Interviewer: The target is a lysozyme inhibitor LprI family protein from Xanthomonadaceae.

Target sequence: MEANNRDAAVLRPDYQACIAASGGVTPVMQDCIEAEAEFQAGRLASVYAKLLALLSAGNRAALESEQSAWMREKDAACAWNADEEGQGQRLEGNECALQMTASRADTLEKRLQSP

Starting nanobody, numbered sequentially: QVQLVESGGGLVQPGGSLRLSCAASGSIFSLSSMGWYRQAPGKQRELVAHITVGGLMFYADSVKGRFTISRDNAKNTVYLQMNSLKPEDTAVYYCNEKRRFSRTGDGLTPVKYNSWGQGTQVTVSS

This is the structural model for those sequences.
Amino acid sequence: MEANNRDAAVLRPDYQACIAASGGVTPVMQDCIEAEAEFQAGRLASVYAKLLALLSAGNRAALESEQSAWMREKDAACAWNADEEGQGQRLEGNECALQMTASRADTLEKRLQSP
Amino acid sequence: QVQLVESGGGLVQPGGSLRLSCAASGSIFSLSSMGWYRQAPGKQRELVAHITVGGLMFYADSVKGRFTISRDNAKNTVYLQMNSLKPEDTAVYYCNEKRRFSRTGDGLTPVKYNSWGQGTQVTVSS
């Protein structure tokens, strides 16, 4: 497995180690994804709250609208389709959501650095 | 437009090995899930192996332990190493690229991308 995926979000080394140790066992891989997803969701929530605290009322409303739209986009993009690929689709959908969440956190962190 | 080009197919004796390659041009390859499918005459196309954006790997039961999927994002290429080949592995093998999102600026935008190669013939015969 190549660890340096240039366009995908950079996840913690703990996640990568968890997946490597899983031996490809689906419940273990799902646990790995859940743990990293919890971390990245927390990271996103933290940076989102910081950004809201810095913004004017109008800009706060705009960011709230953006975040709602982003969540709908994430849910749509990461929906799994049992008709195509069977049981692995749920795991891949969860990986998709993890990647989008980490990427969103990266985006908002950059905005926090460039008010 | 993305183009997927398979290579590495051919005629091999039972017990032999082949390595298939699929090169993707013009693609955001690192955001793509890649797969190998096969279709034997008179049969439906079936999944052989699949590798996700994050490197999760899935295999059909019939090939587990014999086939290995891998990817090289620097070369925009996915591979299928096929060992211990059997006559029932005879088929046209197709490369597949799926993408659920694309990078737009600093963010990711949902897409529905699904592309297929033209196929490469693998024949396992004494």
């Amino acid at each position: 497995m190549e660890a340096n995926n240039r366009d995908a979000a950079v996840l913690r080394p703990d996640y990568q180690a968890c997946i490597a140790a899983s031996g490809g066992v689906t419940p273990v891989m799902q646990d790995c994804i859940e743990a990293e997803a919890e971390f990245q969701a927390g990271r996103l929530a933290s940076v989102y709250a910081k950004l809201l605290a810095l913004l004017s009322a109008g800009n706060r409303a705009a960011l709230e609208s953006e975040q709602s739209a982003w969540m709908r986009e994430k849910d749509a993009a990461c929906a799994w389709n049992a008709d195509e690929e069977g049981q692995g689709q749920r795991l891949e959908g969860n990986e998709c959501a993890l990647q989008m969440t980490a990427s969103r956190a990266d985006t908002l962190e950059k905005r926090l650095q460039s008010p | 437009q993305v183009q997927l080009v398979e290579s590495g197919g051919g005629l091999v004796q039972p017990g032999g090995s082949l390595r298939l390659s699929c090169a993707a041009s013009g693609s955001i390859f690192s955001l793509s899930s890649m797969g190998w499918y096969r279709q034997a005459p008179g049969k439906q196309r079936e999944l052989v192996a699949h590798i996700t954006v994050g490197g999760l790997m899935f295999y059909a039961d019939s090939v587990k332990g014999r086939f290995t999927i891998s990817r090289d994002n620097a070369k925009n290429t996915v591979y299928l190493q096929m060992n211990s080949l059997k006559p029932e592995d005879t088929a046209v093998y197709y490369c597949n690229e799926k993408r659920r999102f694309s990078r737009t600026g600093d963010g990711l935008t949902p897409v529905k991308y699904n592309s297929w190669g033209q196929g490469t013939q693998v024949t396992v015969s004494s």

Designer: All structures and effects on binding here are computed predictions, not measurements.

Interviewer: The first mutant combines G54I in the binder's CDR2 loop with F101I in CDR3. What do the original residues touch?

Designer: Gly54's backbone hydrogen-bonds to target Glu95, and Phe101 rests on target Cys96 and Met100. The mutant scores below the starting design, which remains the incumbent. No reliable pose emerges, and either replacement could be responsible.

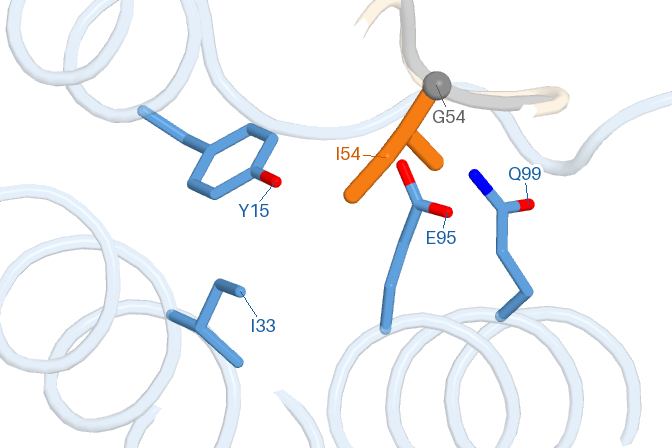
G54I overlaid on the earlier pose near target Glu95 and Gln99, with the old side chain gray, the new one orange and target residues blue. These views use one predicted model apiece and draw its polar contacts as dashes; some don't hold up in repeat predictions, and the text doesn't count them.

Interviewer: What about S30R, in CDR1?

Designer: Ser30 lies against target Asp7 and hydrogen-bonds to it. Arginine scores below the incumbent, with its docking uncertain. Opposite charges might attract, but the longer side chain may not fit serine's close approach.

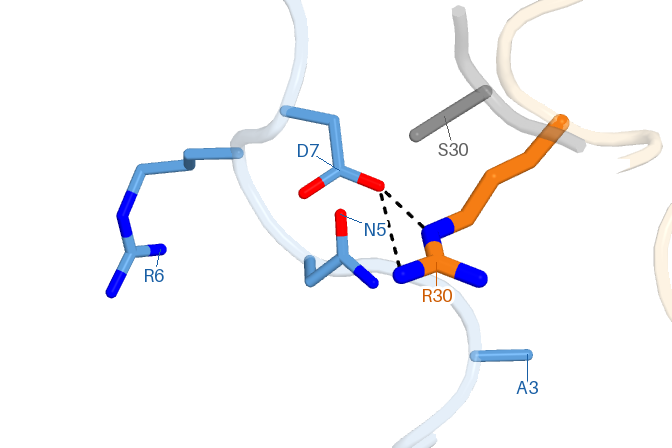
S30R beside target Arg6 and Asp7.

Interviewer: And I28A with M57I?

Designer: Ile28 in CDR1 only grazes target Asp7, while Met57 in CDR2 has no persistent contact. The pair scores above the incumbent and is carried forward. Neither new residue touches the target consistently, though binder Arg103 now packs against Asp7. The contacts don't clearly explain the gain or assign it to either replacement.

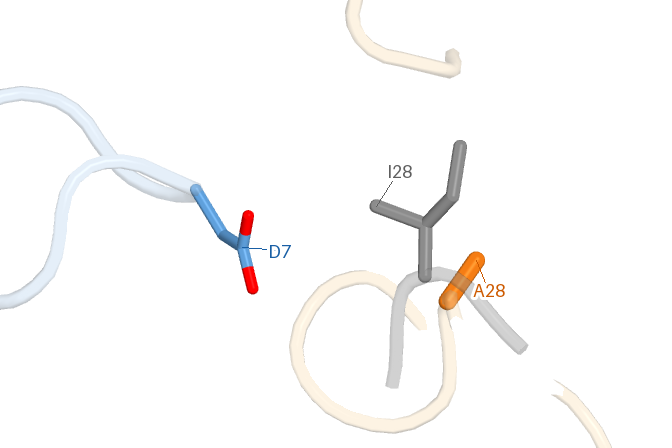
I28A near target Asp7.

Interviewer: How does R103Y fare?

Designer: Arg103, in CDR3, leans on target Asp7 and hydrogen-bonds to its backbone. This mutant scores far below the incumbent and has no dependable pose. Arginine's flexible reach and hydrogen-bond donors probably suit that backbone better than a stiff ring does.

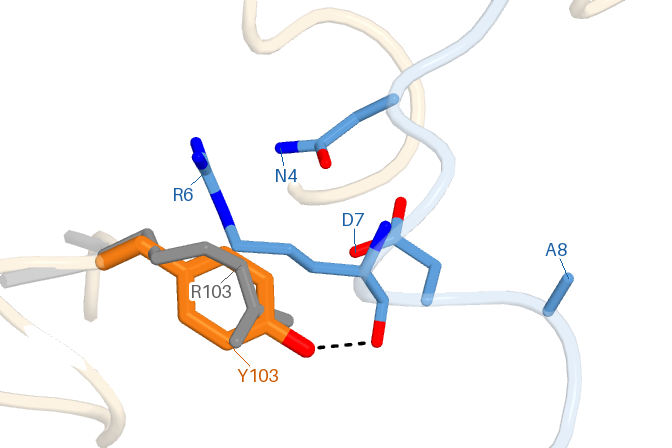
R103Y with target Asn4, Arg6, Asp7 and Ala8.

Interviewer: What happens with F101V?

Designer: In the incumbent, Phe101 covers target Cys96 and Gln99. Valine scores far below it, leaving the binding mode unresolved. A short, branched side chain probably cannot span the helix surface that the ring covers.

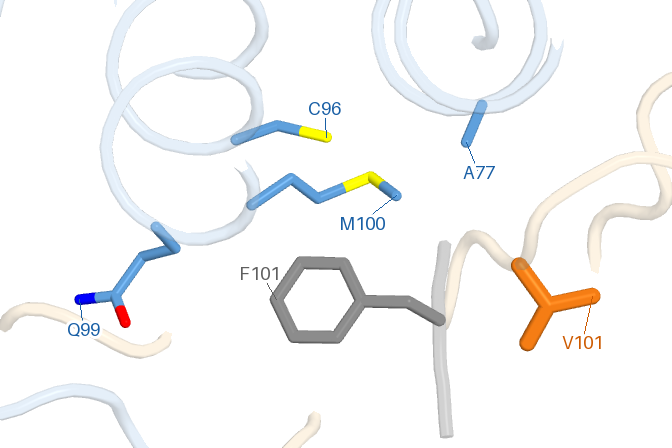
F101V overlaid on the earlier pose, near target Cys96, Gln99 and Met100.

Interviewer: Take G54R together with D106N.

Designer: Both original residues make backbone hydrogen bonds, Gly54 to target Glu95 and Asp106, in CDR3, to target Thr107. Together the replacements score far below the incumbent. The placement is too uncertain to read contacts from, and their effects cannot be separated.

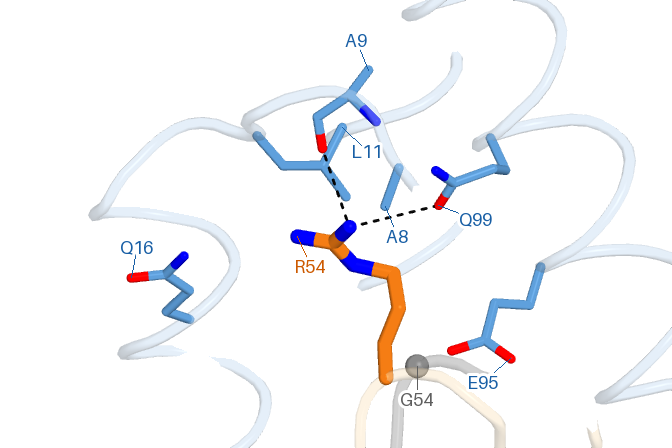
G54R among target Leu11, Gln16, Glu95 and Gln99.

Interviewer: And G54A alone?

Designer: That adds just a methyl group where Gly54 meets target Glu95. It scores far below the incumbent, without a trustworthy pose. The loop probably needs glycine's tight approach or its unusual backbone angles, which would also fit the results with isoleucine and arginine.

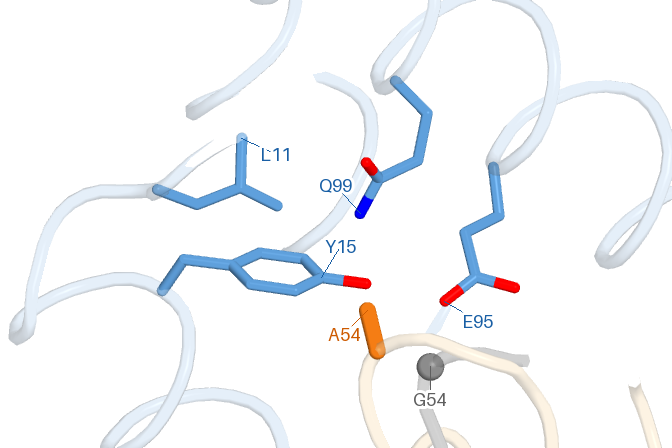
G54A near target Tyr15, Glu95 and Gln99.

Interviewer: Suppose G54R is paired with R103Y.

Designer: That alters the residues bonded to target Glu95 and Asp7, respectively. The combination scores far below the incumbent, and no convincing complex forms. R103Y does poorly alone, so this says little about G54R itself.

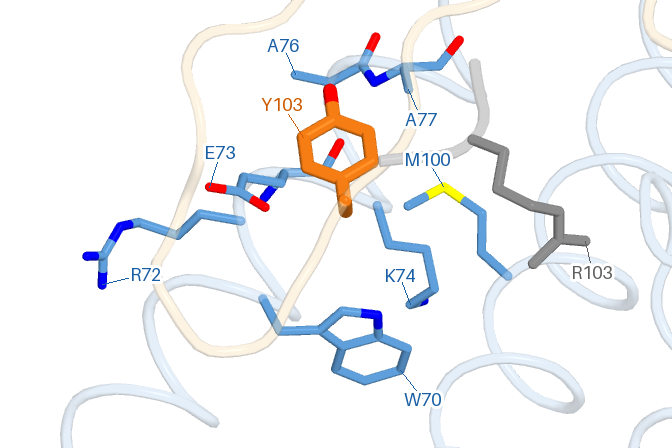
R103Y overlaid on the earlier pose, with target Trp70, Glu73, Ala77 and Met100.

Interviewer: What does F101Y do?

Designer: It adds a hydroxyl to the ring lying on target Cys96 and Gln99. The mutant scores far above the incumbent and takes its place. Tyr101 keeps both contacts and reaches Met100. Binder Ser33 gains packing on target Glu92, framework Tyr37 hydrogen-bonds to Gln89, and Val53's backbone bonds to Glu95, while Ser30 and Arg103 stop packing on Asp7. I infer that a ring with a polar tip suits this partly polar patch and seats the whole binder better.

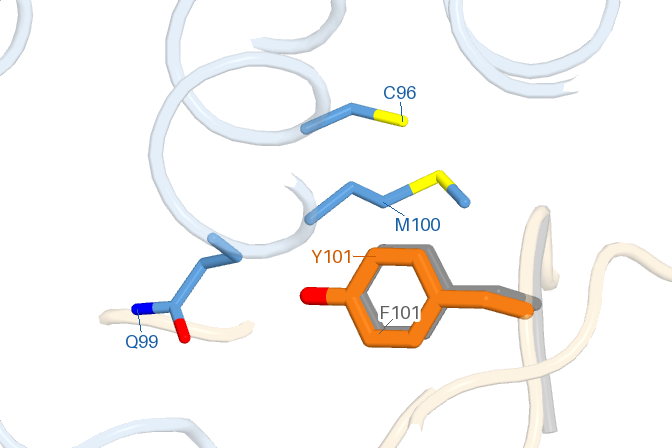
F101Y against target Cys96, Gln99 and Met100.

Interviewer: With Tyr101 in place, what about R103N?

Designer: Arg103 still hydrogen-bonds to the backbone of target Asp7. Asparagine scores far below the incumbent. It touches Asp7 but loses that bond, probably for lack of reach. The new contacts of binder Ser33, Tyr37 and Val53 also disappear, although His50 and Phe58 each gain one.

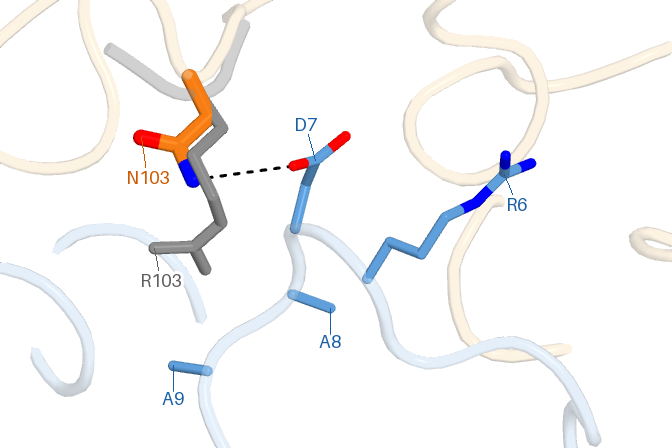
R103N beside target Arg6, Asp7, Ala8 and Ala9.

Interviewer: And R103Y in this background?

Designer: The starting point is that same bond from Arg103 to target Asp7. The result is a score below the incumbent's. Tyrosine packs on target Arg6 and hydrogen-bonds to target Ser103, but the Asp7 bond goes, as do those three contacts of binder Ser33, Tyr37 and Val53. The new partners apparently don't compensate.

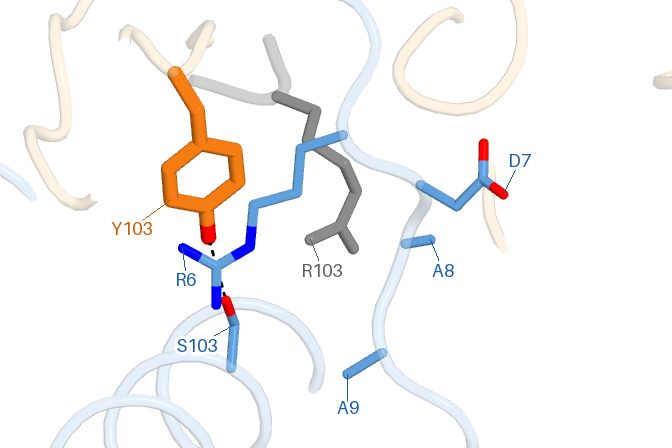
R103Y with target Arg6, Asp7 and Ser103.

Interviewer: How about K98R, in CDR3?

Designer: Lys98 just brushes target Glu85 and Glu92. Arginine scores above the incumbent, so this mutant succeeds it. Arg98 forms a salt bridge with Glu85, and binder framework Leu47 settles against target Gly88. The charge is unchanged, so arginine's longer reach and broader charged group likely make the difference.

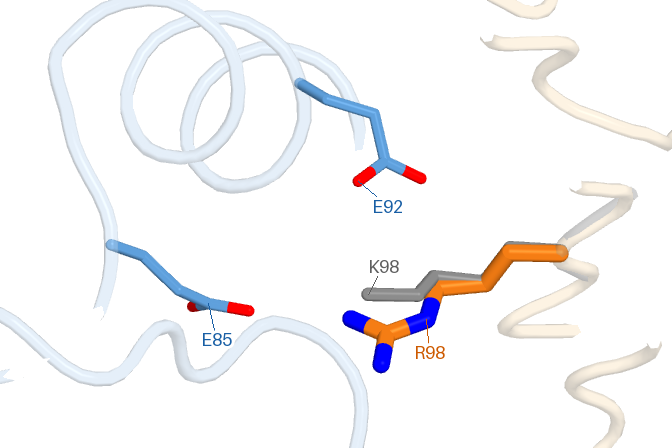
K98R near target Glu85 and Glu92.

Interviewer: What comes of S33H?

Designer: Ser33, in CDR1, both packs on target Glu92 and hydrogen-bonds to it. With histidine, the design scores far below the incumbent. The packing survives but the bond does not. Binder His50 shifts its packing from Glu92 to Gly88, and Leu47 loses Gly88, suggesting that the ring crowds a spot suited to a small hydroxyl.

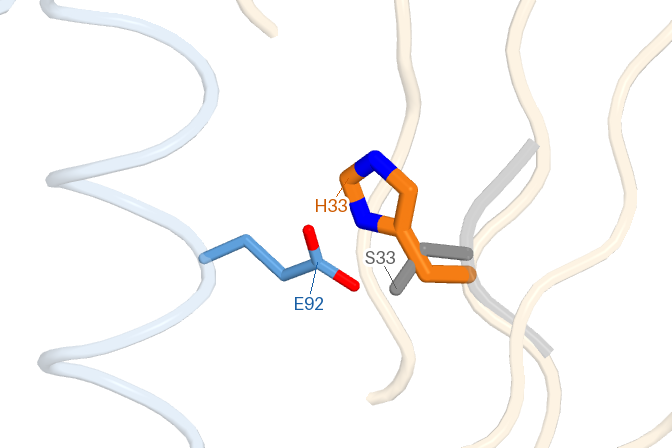
S33H beside target Glu92.

Interviewer: And T52S, in CDR2?

Designer: Thr52 sits against target Glu92 and hydrogen-bonds to Glu95. Removing its methyl gives a mutant scoring far below the incumbent. Serine keeps the bond, but positions 33, 50 and 52 of the binder all lose packing on Glu92, and Leu47 leaves Gly88. The methyl seems to support a whole cluster of contacts.

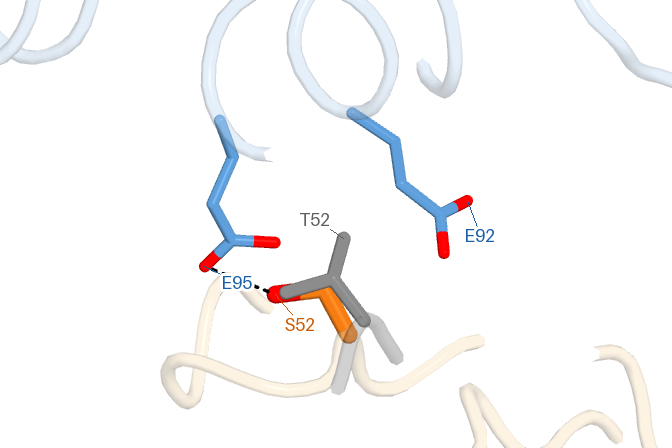
T52S with target Glu92 and Glu95.

Interviewer: What if T52H comes with R100M?

Designer: Thr52 links target Glu92 and Glu95. Arg100, in CDR3, forms a salt bridge with Glu92, hydrogen-bonds to the backbones of Ala77 and Ala79, and packs on Ala77, Cys78, Glu92 and Cys96. The double mutant scores far below the incumbent. His52 merely packs on target Leu91, Glu92 and Glu95, and the new methionine on Glu92 and Cys96. Binder Gly54 also loses its bond, though Arg98 gains a bridge to Glu92. The missing polar contacts probably matter, but neither replacement is isolated.

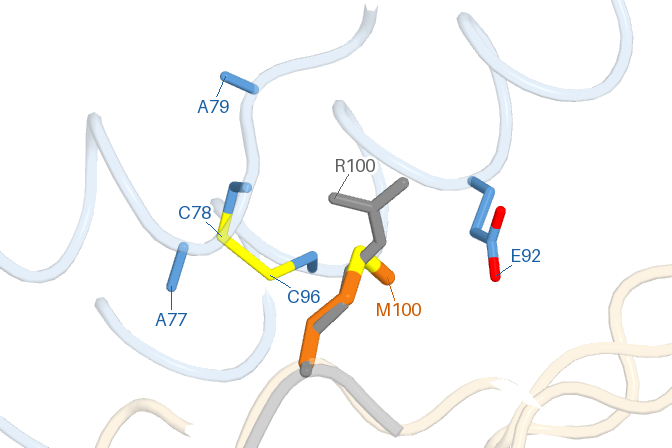
R100M among target Ala77, Cys78, Ala79, Glu92 and Cys96.

Interviewer: And I57A with F58I, both in CDR2?

Designer: Ile57 skims target Gly24, Met29 and Leu91, while Phe58 lies across Thr26, Gln87 and Gly88. This pair scores far below the incumbent. Ala57 still skims Gly24 and Met29, and Ile58 contacts Gly88 and Leu91 but misses Thr26 and Gln87. Binder Tyr37 and Leu47 lose their contacts too. Losing the broad ring is a plausible cause, though I57A may contribute.

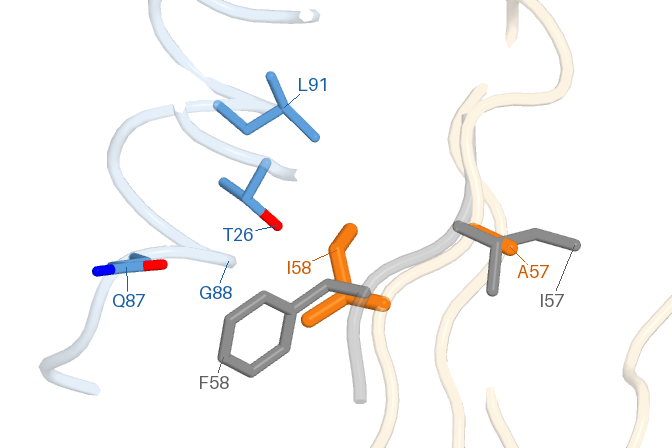
F58I and I57A near target Thr26, Gln87, Gly88 and Leu91.

Interviewer: Which design comes out best overall?

Designer: The one carrying I28A, M57I, K98R and F101Y. It scores far above the start, with a confidently predicted interface.

Final sequence: QVQLVESGGGLVQPGGSLRLSCAASGSAFSLSSMGWYRQAPGKQRELVAHITVGGLIFYADSVKGRFTISRDNAKNTVYLQMNSLKPEDTAVYYCNERRRYSRTGDGLTPVKYNSWGQGTQVTVSS

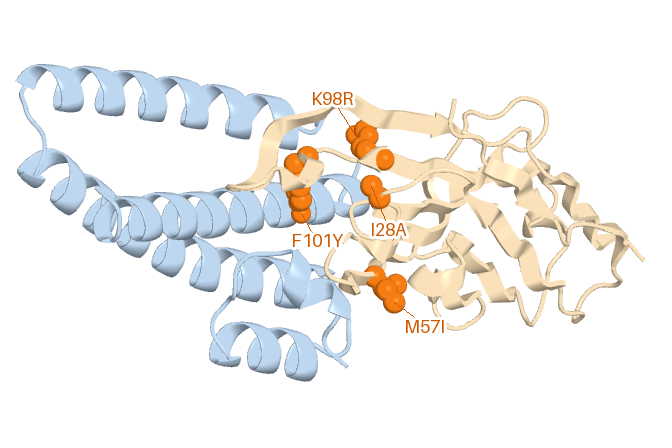
The final complex, with the target pale blue, the binder pale orange and the changed side chains as orange spheres.

Interviewer: What does this target want from a binder?

Designer: The predictions favor closely fitted polar groups around its glutamates: binder Ser33, His50 and Arg100 at Glu92, Arg98 at Glu85, and Thr52 and Gly54 at Glu95, with Thr52's methyl also supporting packing. They favor tyrosine at binder position 101, across target Cys96, Gln99 and Met100, and arginine at 103, reaching the Asp7 backbone.

Nonpolar side chains supply much of the remaining modelled contact, though their individual contributions are untested: binder Leu56 around target Ile19 and Leu91, Phe58 over Thr26 and Gly88, and Leu108 and Pro110 near Met100. The predictions argue against any side chain at binder position 54, bulk at 30 or 33, trimming Thr52, a small branched residue at 101, and giving up Arg103.